Engineer: The target is a CUB domain of the Drosophila melanogaster Cubilin homolog.

Target sequence: CMEELRGTFGFFQSPNYPKMYPNNLECYWLITVEQDSAIELTINNIDLEDSPNCTKDALTVSNHKNSVEVHERHCGSTTKLVITSSGHRLHVRFISDNSHNGLGFEATYRTV

Starting minibinder sequence: SLAENLRAMADLAAKLRELLELIRITPLSEAVEAELSRRVDSILRDMNEVAQRPGDFAGVDRILAKIDESLAYVARNRLN

In silico complex, binder last:
Amino acid sequence: CMEELRGTFGFFQSPNYPKMYPNNLECYWLITVEQDSAIELTINNIDLEDSPNCTKDALTVSNHKNSVEVHERHCGSTTKLVITSSGHRLHVRFISDNSHNGLGFEATYRTV
Amino acid sequence: SLAENLRAMADLAAKLRELLELIRITPLSEAVEAELSRRVDSILRDMNEVAQRPGDFAGVDRILAKIDESLAYVARNRLN
Repeated sequence: CMEELRGTFGFFQSPNYPKMYPNNLECYWLITVEQDSAIELTINNIDLEDSPNCTKDALTVSNHKNSVEVHERHCGSTTKLVITSSGHRLHVRFISDNSHNGLGFEATYRTV
Repeated sequence: SLAENLRAMADLAAKLRELLELIRITPLSEAVEAELSRRVDSILRDMNEVAQRPGDFAGVDRILAKIDESLAYVARNRLN
């Protein structure tokens, strides 16, 4: 899945949330807000397959599309993750492998 | 006003979370889960569209009704 979000706030979630997400996903959400503003991203109820260095299922947040500069890489279980961007864009990437799925996540963002 | 719009969208988020929690804890058939997935996707699309149109309170009310309808749908289709 691939989606651009351009509202002053927005909502997205892993496929099938709050039920188990499918295997072999590669999903992208590009968040763009007003150029002079930043983004506060809140990701809730993260339940992903855990692995060393999150090499299987992973949720990553970065400032740039295709960027090696990653703000956050996450797997396993976390109730809440809050990220504030340094610019007016955030890239969220969710990948799942071919095994052991979790319940996924839901997320919201707002302009700050 | 901006404050009214932000409050309305916070209310939508809270109602959506209520629906998602009910789906999570309720035993449902695969067919019902698939239908709910489609309904939630529709709700998310509507919420993101309204987020781009400040002051579209009729749109907010319509989304709230969709969420309420989906809550009722979960309750009606609970497996036992």

Analyst: All structures and binding outcomes here come from computation rather than measurement.

Engineer: The first trial is A51G, in the binder's second helix, where the alanine rests against target F9. How does predicted affinity change?

Analyst: It rises, so A51G enters the parent sequence. G51 makes a backbone-to-backbone hydrogen bond with target T8, and binder L16 gains contact with target F11. Removing the methyl group probably lets the two main chains approach closely enough to pair.

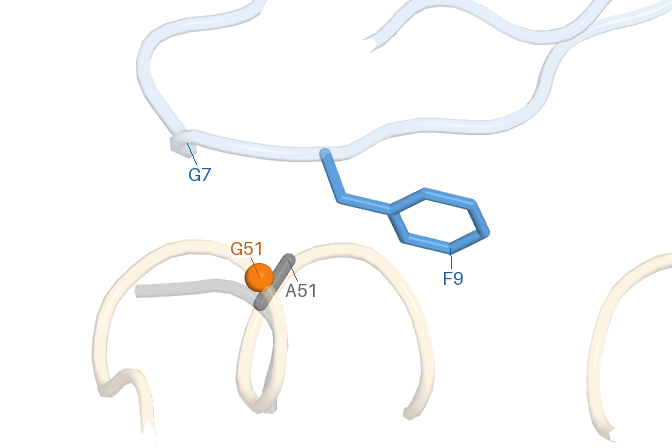
A51G beside target G7 and F9, with the old side chain gray, the new residue orange and target residues blue. Dashes in these pictures mark polar contacts in a single prediction; the discussion ignores those that don't recur across predictions.

Engineer: G51Q puts glutamine in place of that glycine bonded to target T8. Is this predicted to be a better binder than the parent sequence?

Analyst: No, a far poorer one, and glycine stays. The variant has no reliable bound arrangement, so its contacts can't be read. A long side chain plausibly doesn't fit where the backbones meet.

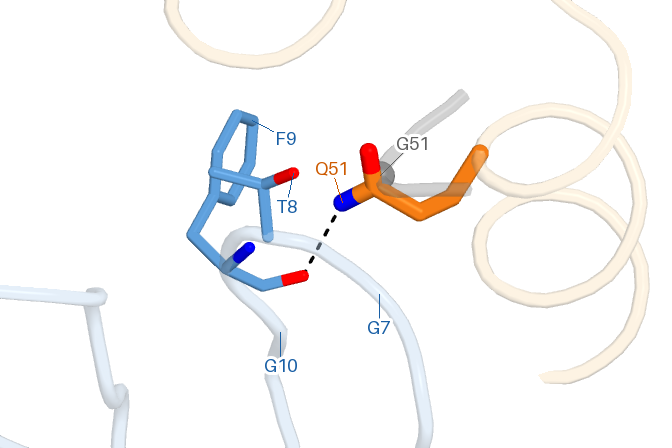
G51Q with target G7, T8, F9 and G10.

Engineer: Binder L2, in the first helix, has no lasting contact with the target. True or false: L2R would cost some binding.

Analyst: False; it gains predicted binding, and L2R is carried forward. R2 finds no consistent partner either, although binder Q52 now lies against target G7. The contacts don't explain how this substitution helps.

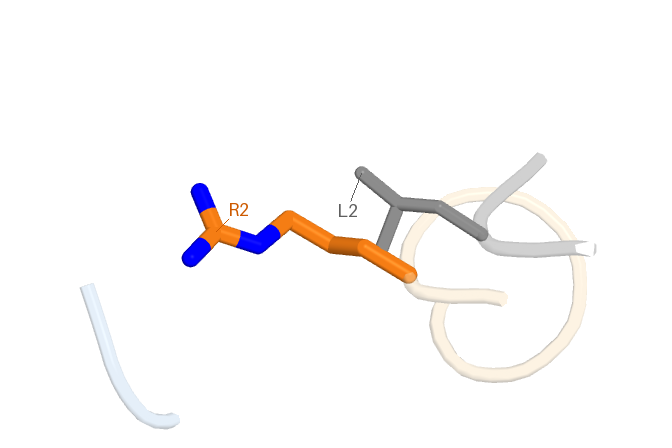
L2R, with no target residue near enough to draw.

Engineer: L44I changes a second-helix leucine that sits against target F11 and Q13. Tell me whether the variant gains or loses affinity.

Analyst: It gains predicted affinity, and L44I joins the parent sequence. I44 touches the same residues, while binder R2 picks up a hydrogen bond to target T111. Isoleucine is similarly hydrophobic but branches nearer the backbone, which may fit the surface around target F11 better.

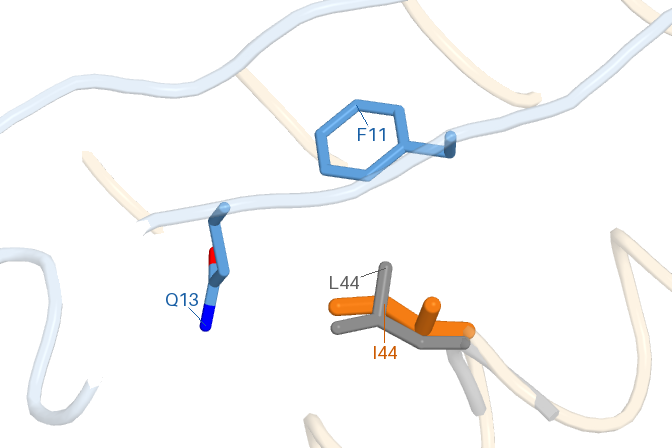
L44I beside target F11 and Q13.

Engineer: M9G removes a first-helix side chain that leans on target F9. Does the variant hold on as well as before?

Analyst: Yes, about as well in the prediction, but the parent sequence keeps M9. G9 only grazes target F9, and binder A13 loses target F11. Meanwhile binder L12 meets target F9 and binder N5 hydrogen-bonds to target T8, so neighbors may be compensating.

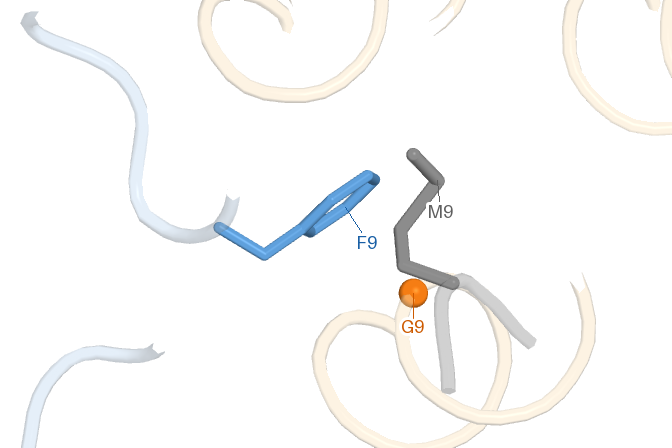
M9G beside target F9.

Engineer: G51L replaces the glycine paired with the backbone of target T8. Describe the change in predicted affinity.

Analyst: It falls sharply. L51 rests on target F9, but the bonds to T8 disappear. Although binder M9 gains target F11, binder R2, R17 and L20 each lose a contact. As with glutamine, the likely problem is bulk holding the backbones apart, which added hydrophobic contact doesn't repay.

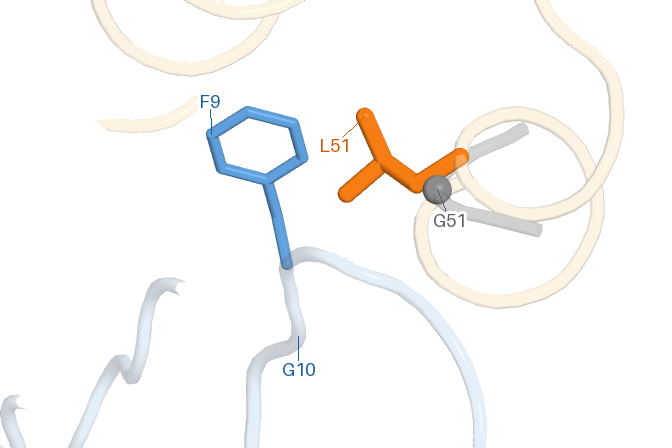
G51L with target F9 and G10.

Engineer: Binder R17, in the first helix, lies against target E106 and forms a salt bridge with it. Is the R17D version a better binder?

Analyst: No, it's predicted to be much poorer, with no dependable placement on the target. Aspartate is shorter and negatively charged, so it probably trades attraction to that glutamate for repulsion.

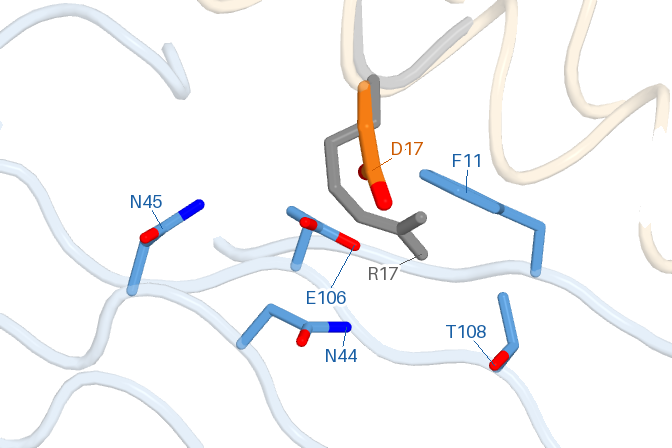
R17D laid onto the parent sequence's pose, with target F11, N44, N45, E106 and T108.

Engineer: Binder T26, in a loop, only brushes target K19. True or false: T26Y would cost some binding.

Analyst: False; predicted binding is retained, and T26 stays. The tyrosine also just skims target K19. This position seems too peripheral for a large ring to find a useful surface.

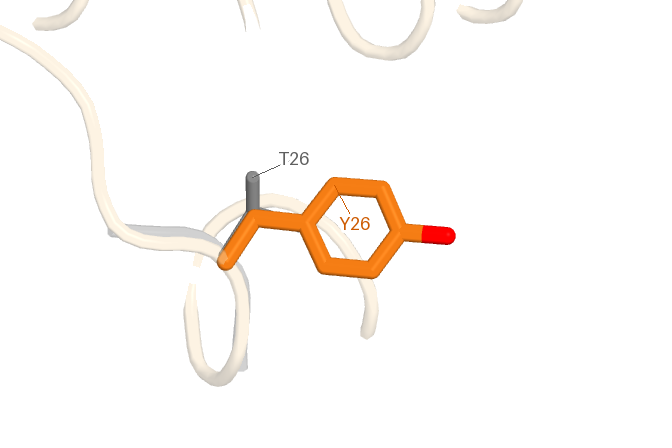
T26Y, with no target residue close enough to show.

Engineer: L16E alters the first-helix leucine that contacts target F11. Does it gain or lose affinity?

Analyst: It loses predicted affinity. E16 leaves target F11 and only grazes Q13. Binder L20 also loses F11, and both the R17 salt bridge and the R2 hydrogen bond from the binder disappear. A carboxylate prefers water, so it likely disrupts the hydrophobic cluster around that ring.

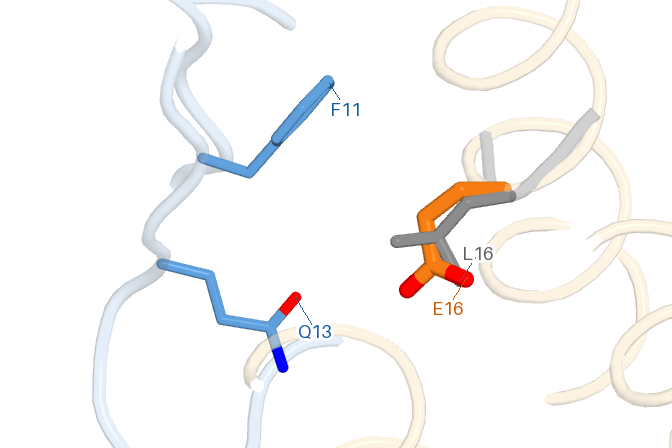
L16E beside target F11 and Q13.

Engineer: Binder L6, in the first helix, lightly touches target T8, F9, R110 and T111. Does L6D still hold on as well?

Analyst: Yes, it's expected to hold about as well, and it isn't adopted. D6 forms a salt bridge with target R110, while binder R2 loses target T111 and binder A13 loses target F11. Those changes may cancel, or the bridge may scarcely repay the cost of stripping water from its charges.

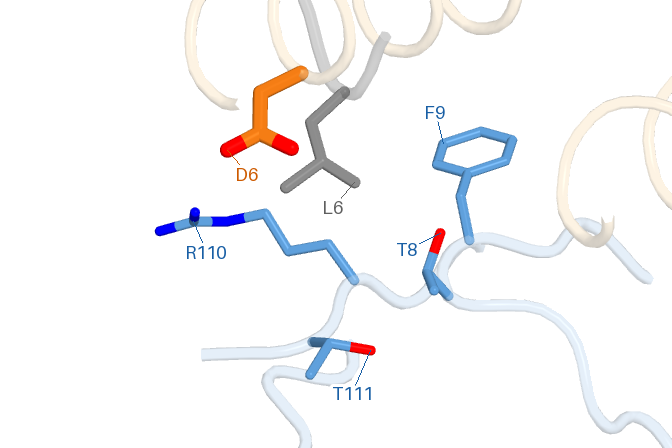
L6D with target T8, F9, R110 and T111.

Engineer: A8R changes a first-helix alanine with no stable target contact. What happens to predicted affinity?

Analyst: It holds steady, so alanine stays. The arginine doesn't engage the target either, and presumably remains in solvent.

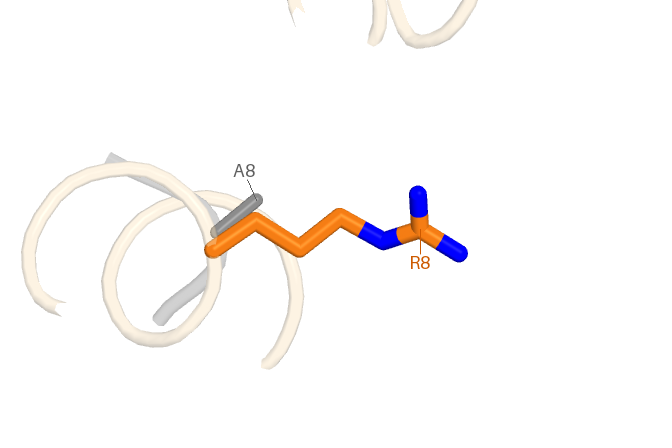
A8R, with no target residue within drawing range.

Engineer: Binder R24, late in the first helix, rests against target P18. Is R24G a better binder than the parent sequence?

Analyst: No, it's a poorer one in the prediction. G24 has only glancing contact with target P18 and K19, and binder R2 and A13 lose their contacts. Arginine's long hydrocarbon stem probably covers the proline ring, and glycine may also loosen the helix.

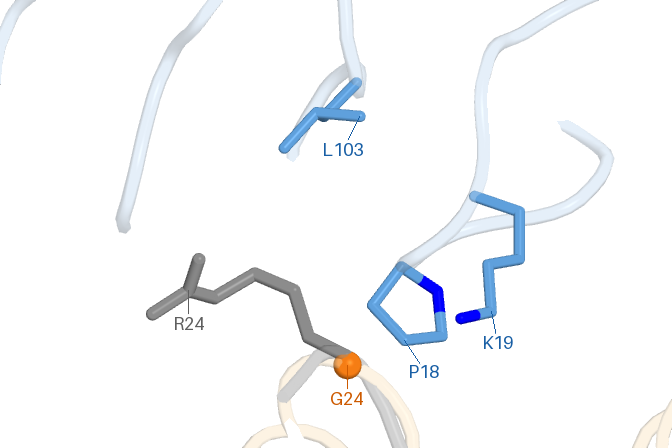
R24G with target P18, K19 and L103.

Engineer: Binder Q52, in the second helix, lies against target G7. True or false: Q52Y would cost some binding.

Analyst: True, a great deal of predicted binding is lost. Y52 settles against target R6 instead, and binder R2 and A13 again lose their contacts. The bulky ring may disturb the close approach around neighboring binder G51.

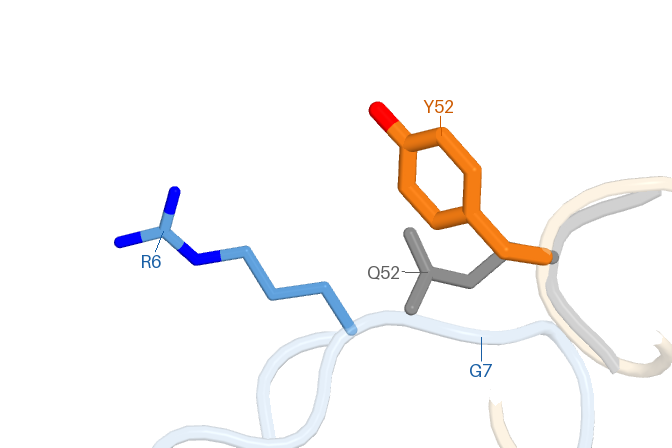
Q52Y beside target R6 and G7.

Engineer: R2N replaces the arginine that hydrogen-bonds to target T111. Is affinity gained or lost?

Analyst: Neither; predicted affinity is essentially unchanged, and R2 stays. N2 has no persistent target contact, which suggests that the hydrogen bond contributes little.

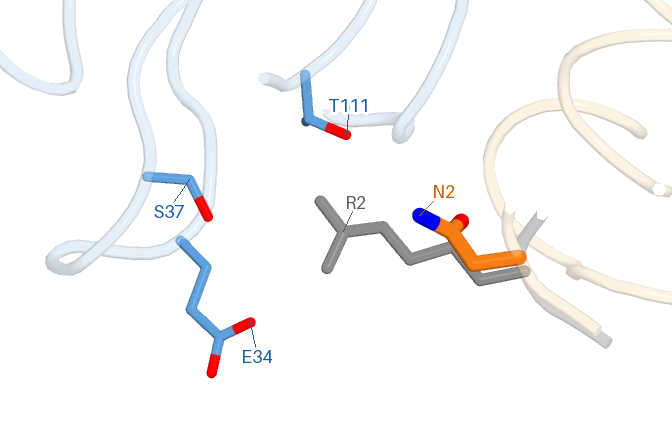
R2N with target E34, S37 and T111.

Engineer: L16F puts an aromatic ring where leucine meets target F11. Does it hold on as well as before?

Analyst: Yes, about equally well as modelled, so L16 remains. F16 keeps the contact with target F11, but binder A13 and L20 lose theirs, perhaps crowded out. Taken with L16E, this suggests that hydrophobic character matters more here than exact shape.

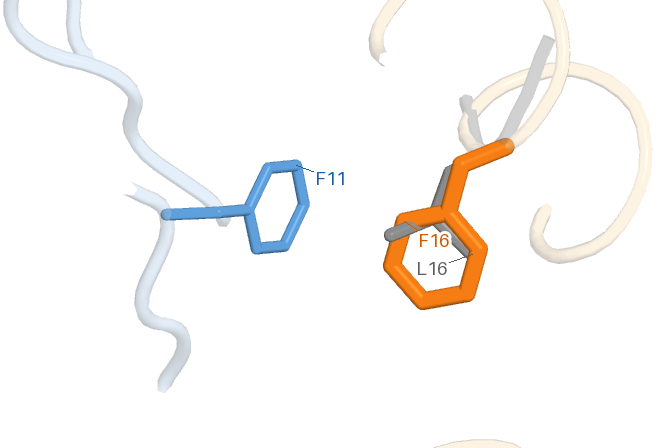
L16F beside target F11.

Engineer: R24E reverses the charge of the arginine lying on target P18. How does predicted affinity respond?

Analyst: It falls steeply. E24 still contacts target P18 and adds a backbone hydrogen bond with target K19. Binder R2 and A13 lose their contacts, but that also happens harmlessly with L6D, so contacts don't explain the size of the drop. Since glutamate fares worse than glycine, negative charge may itself be unfavorable here.

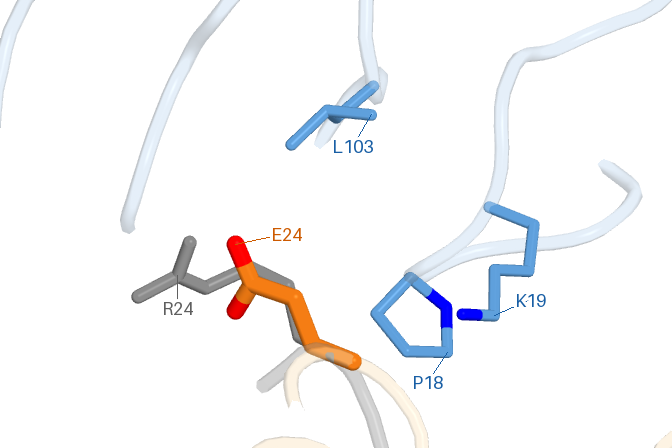
R24E with target P18, K19 and L103.

Engineer: R2S puts serine in place of the arginine bonded to target T111. Is that a better binder?

Analyst: No, they're predicted to be on par, and the parent sequence stands. S2 makes no lasting contact, so neither length nor positive charge appears necessary.

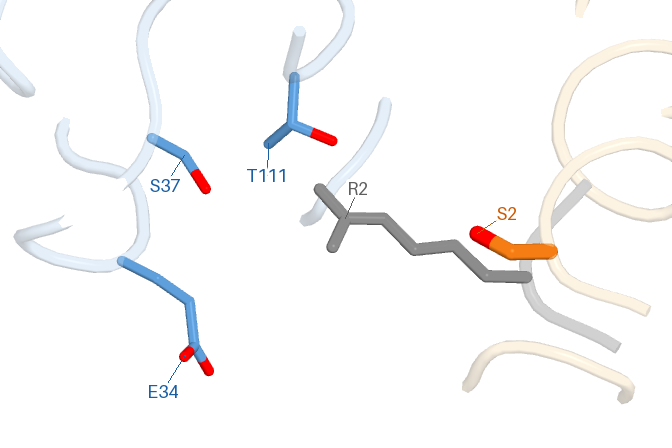
R2S with target E34, S37 and T111.

Engineer: R2T swaps that same partner of target T111 for threonine. True or false: it would cost some binding.

Analyst: False; computed binding is retained, and R2 is kept. T2 has no regular partner either. With asparagine, serine and threonine all matching arginine, the earlier L2R gain may owe more to replacing leucine with something polar than to arginine itself.

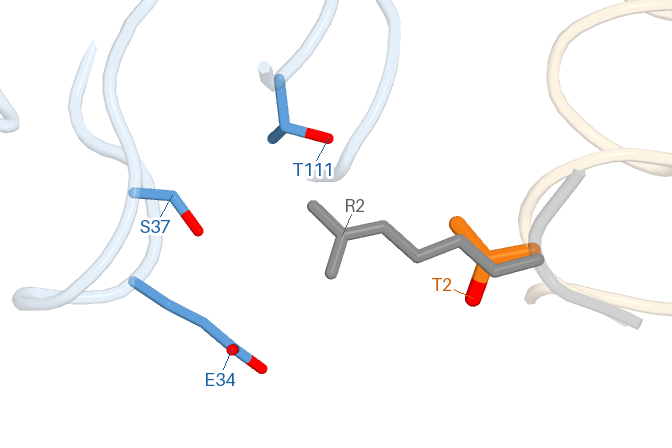
R2T with target E34, S37 and T111.

Engineer: L20A shortens a first-helix leucine that touches target F11, Y17 and P18. Does the variant gain or lose affinity?

Analyst: It loses predicted affinity. A20 still meets target Y17 and P18 but no longer reaches F11, and binder R17 stops nestling against target E106. Leucine's length probably lets it span this hydrophobic patch.

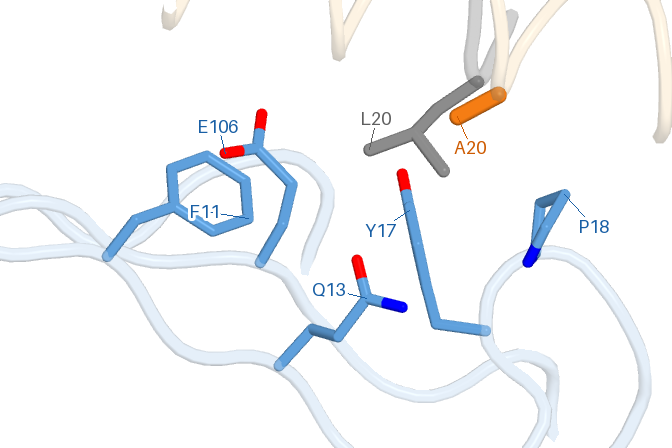
L20A with target F11, Q13, Y17, P18 and E106.

Engineer: Which design ranks highest overall?

Analyst: The one carrying A51G, L2R and L44I, whose predicted binding is far better than the start's.

Its sequence is: SRAENLRAMADLAAKLRELLELIRITPLSEAVEAELSRRVDSIIRDMNEVGQRPGDFAGVDRILAKIDESLAYVARNRLN

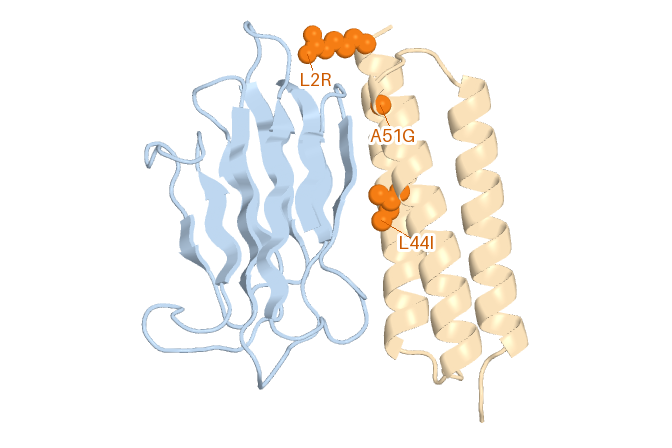
The whole final complex, with the target pale blue, the binder pale orange and side chains that differ from the start as orange spheres.

Engineer: What does this target want from a binder?

Analyst: The predictions favor hydrophobic cover for target F11, with leucine or phenylalanine at binder position 16, isoleucine at 44, and a leucine at 20 that also reaches target Y17 and P18. They favor glycine at 51 for backbone pairing with target T8, next to glutamine at 52. Arginine suits position 17, opposite target E106, and position 24, against target P18. Binder A13, I23, E33, M47 and N48 also sit in the modelled interface, but no substitution tests them.

Binder position 2 accepts several polar residues, and positions 6, 8, 9 and 26 tolerate the substitutions tried. The predictions argue against bulk at 51, tyrosine at 52, acidic side chains at 16, 17 or 24, and trimming the side chains at 20 or 24.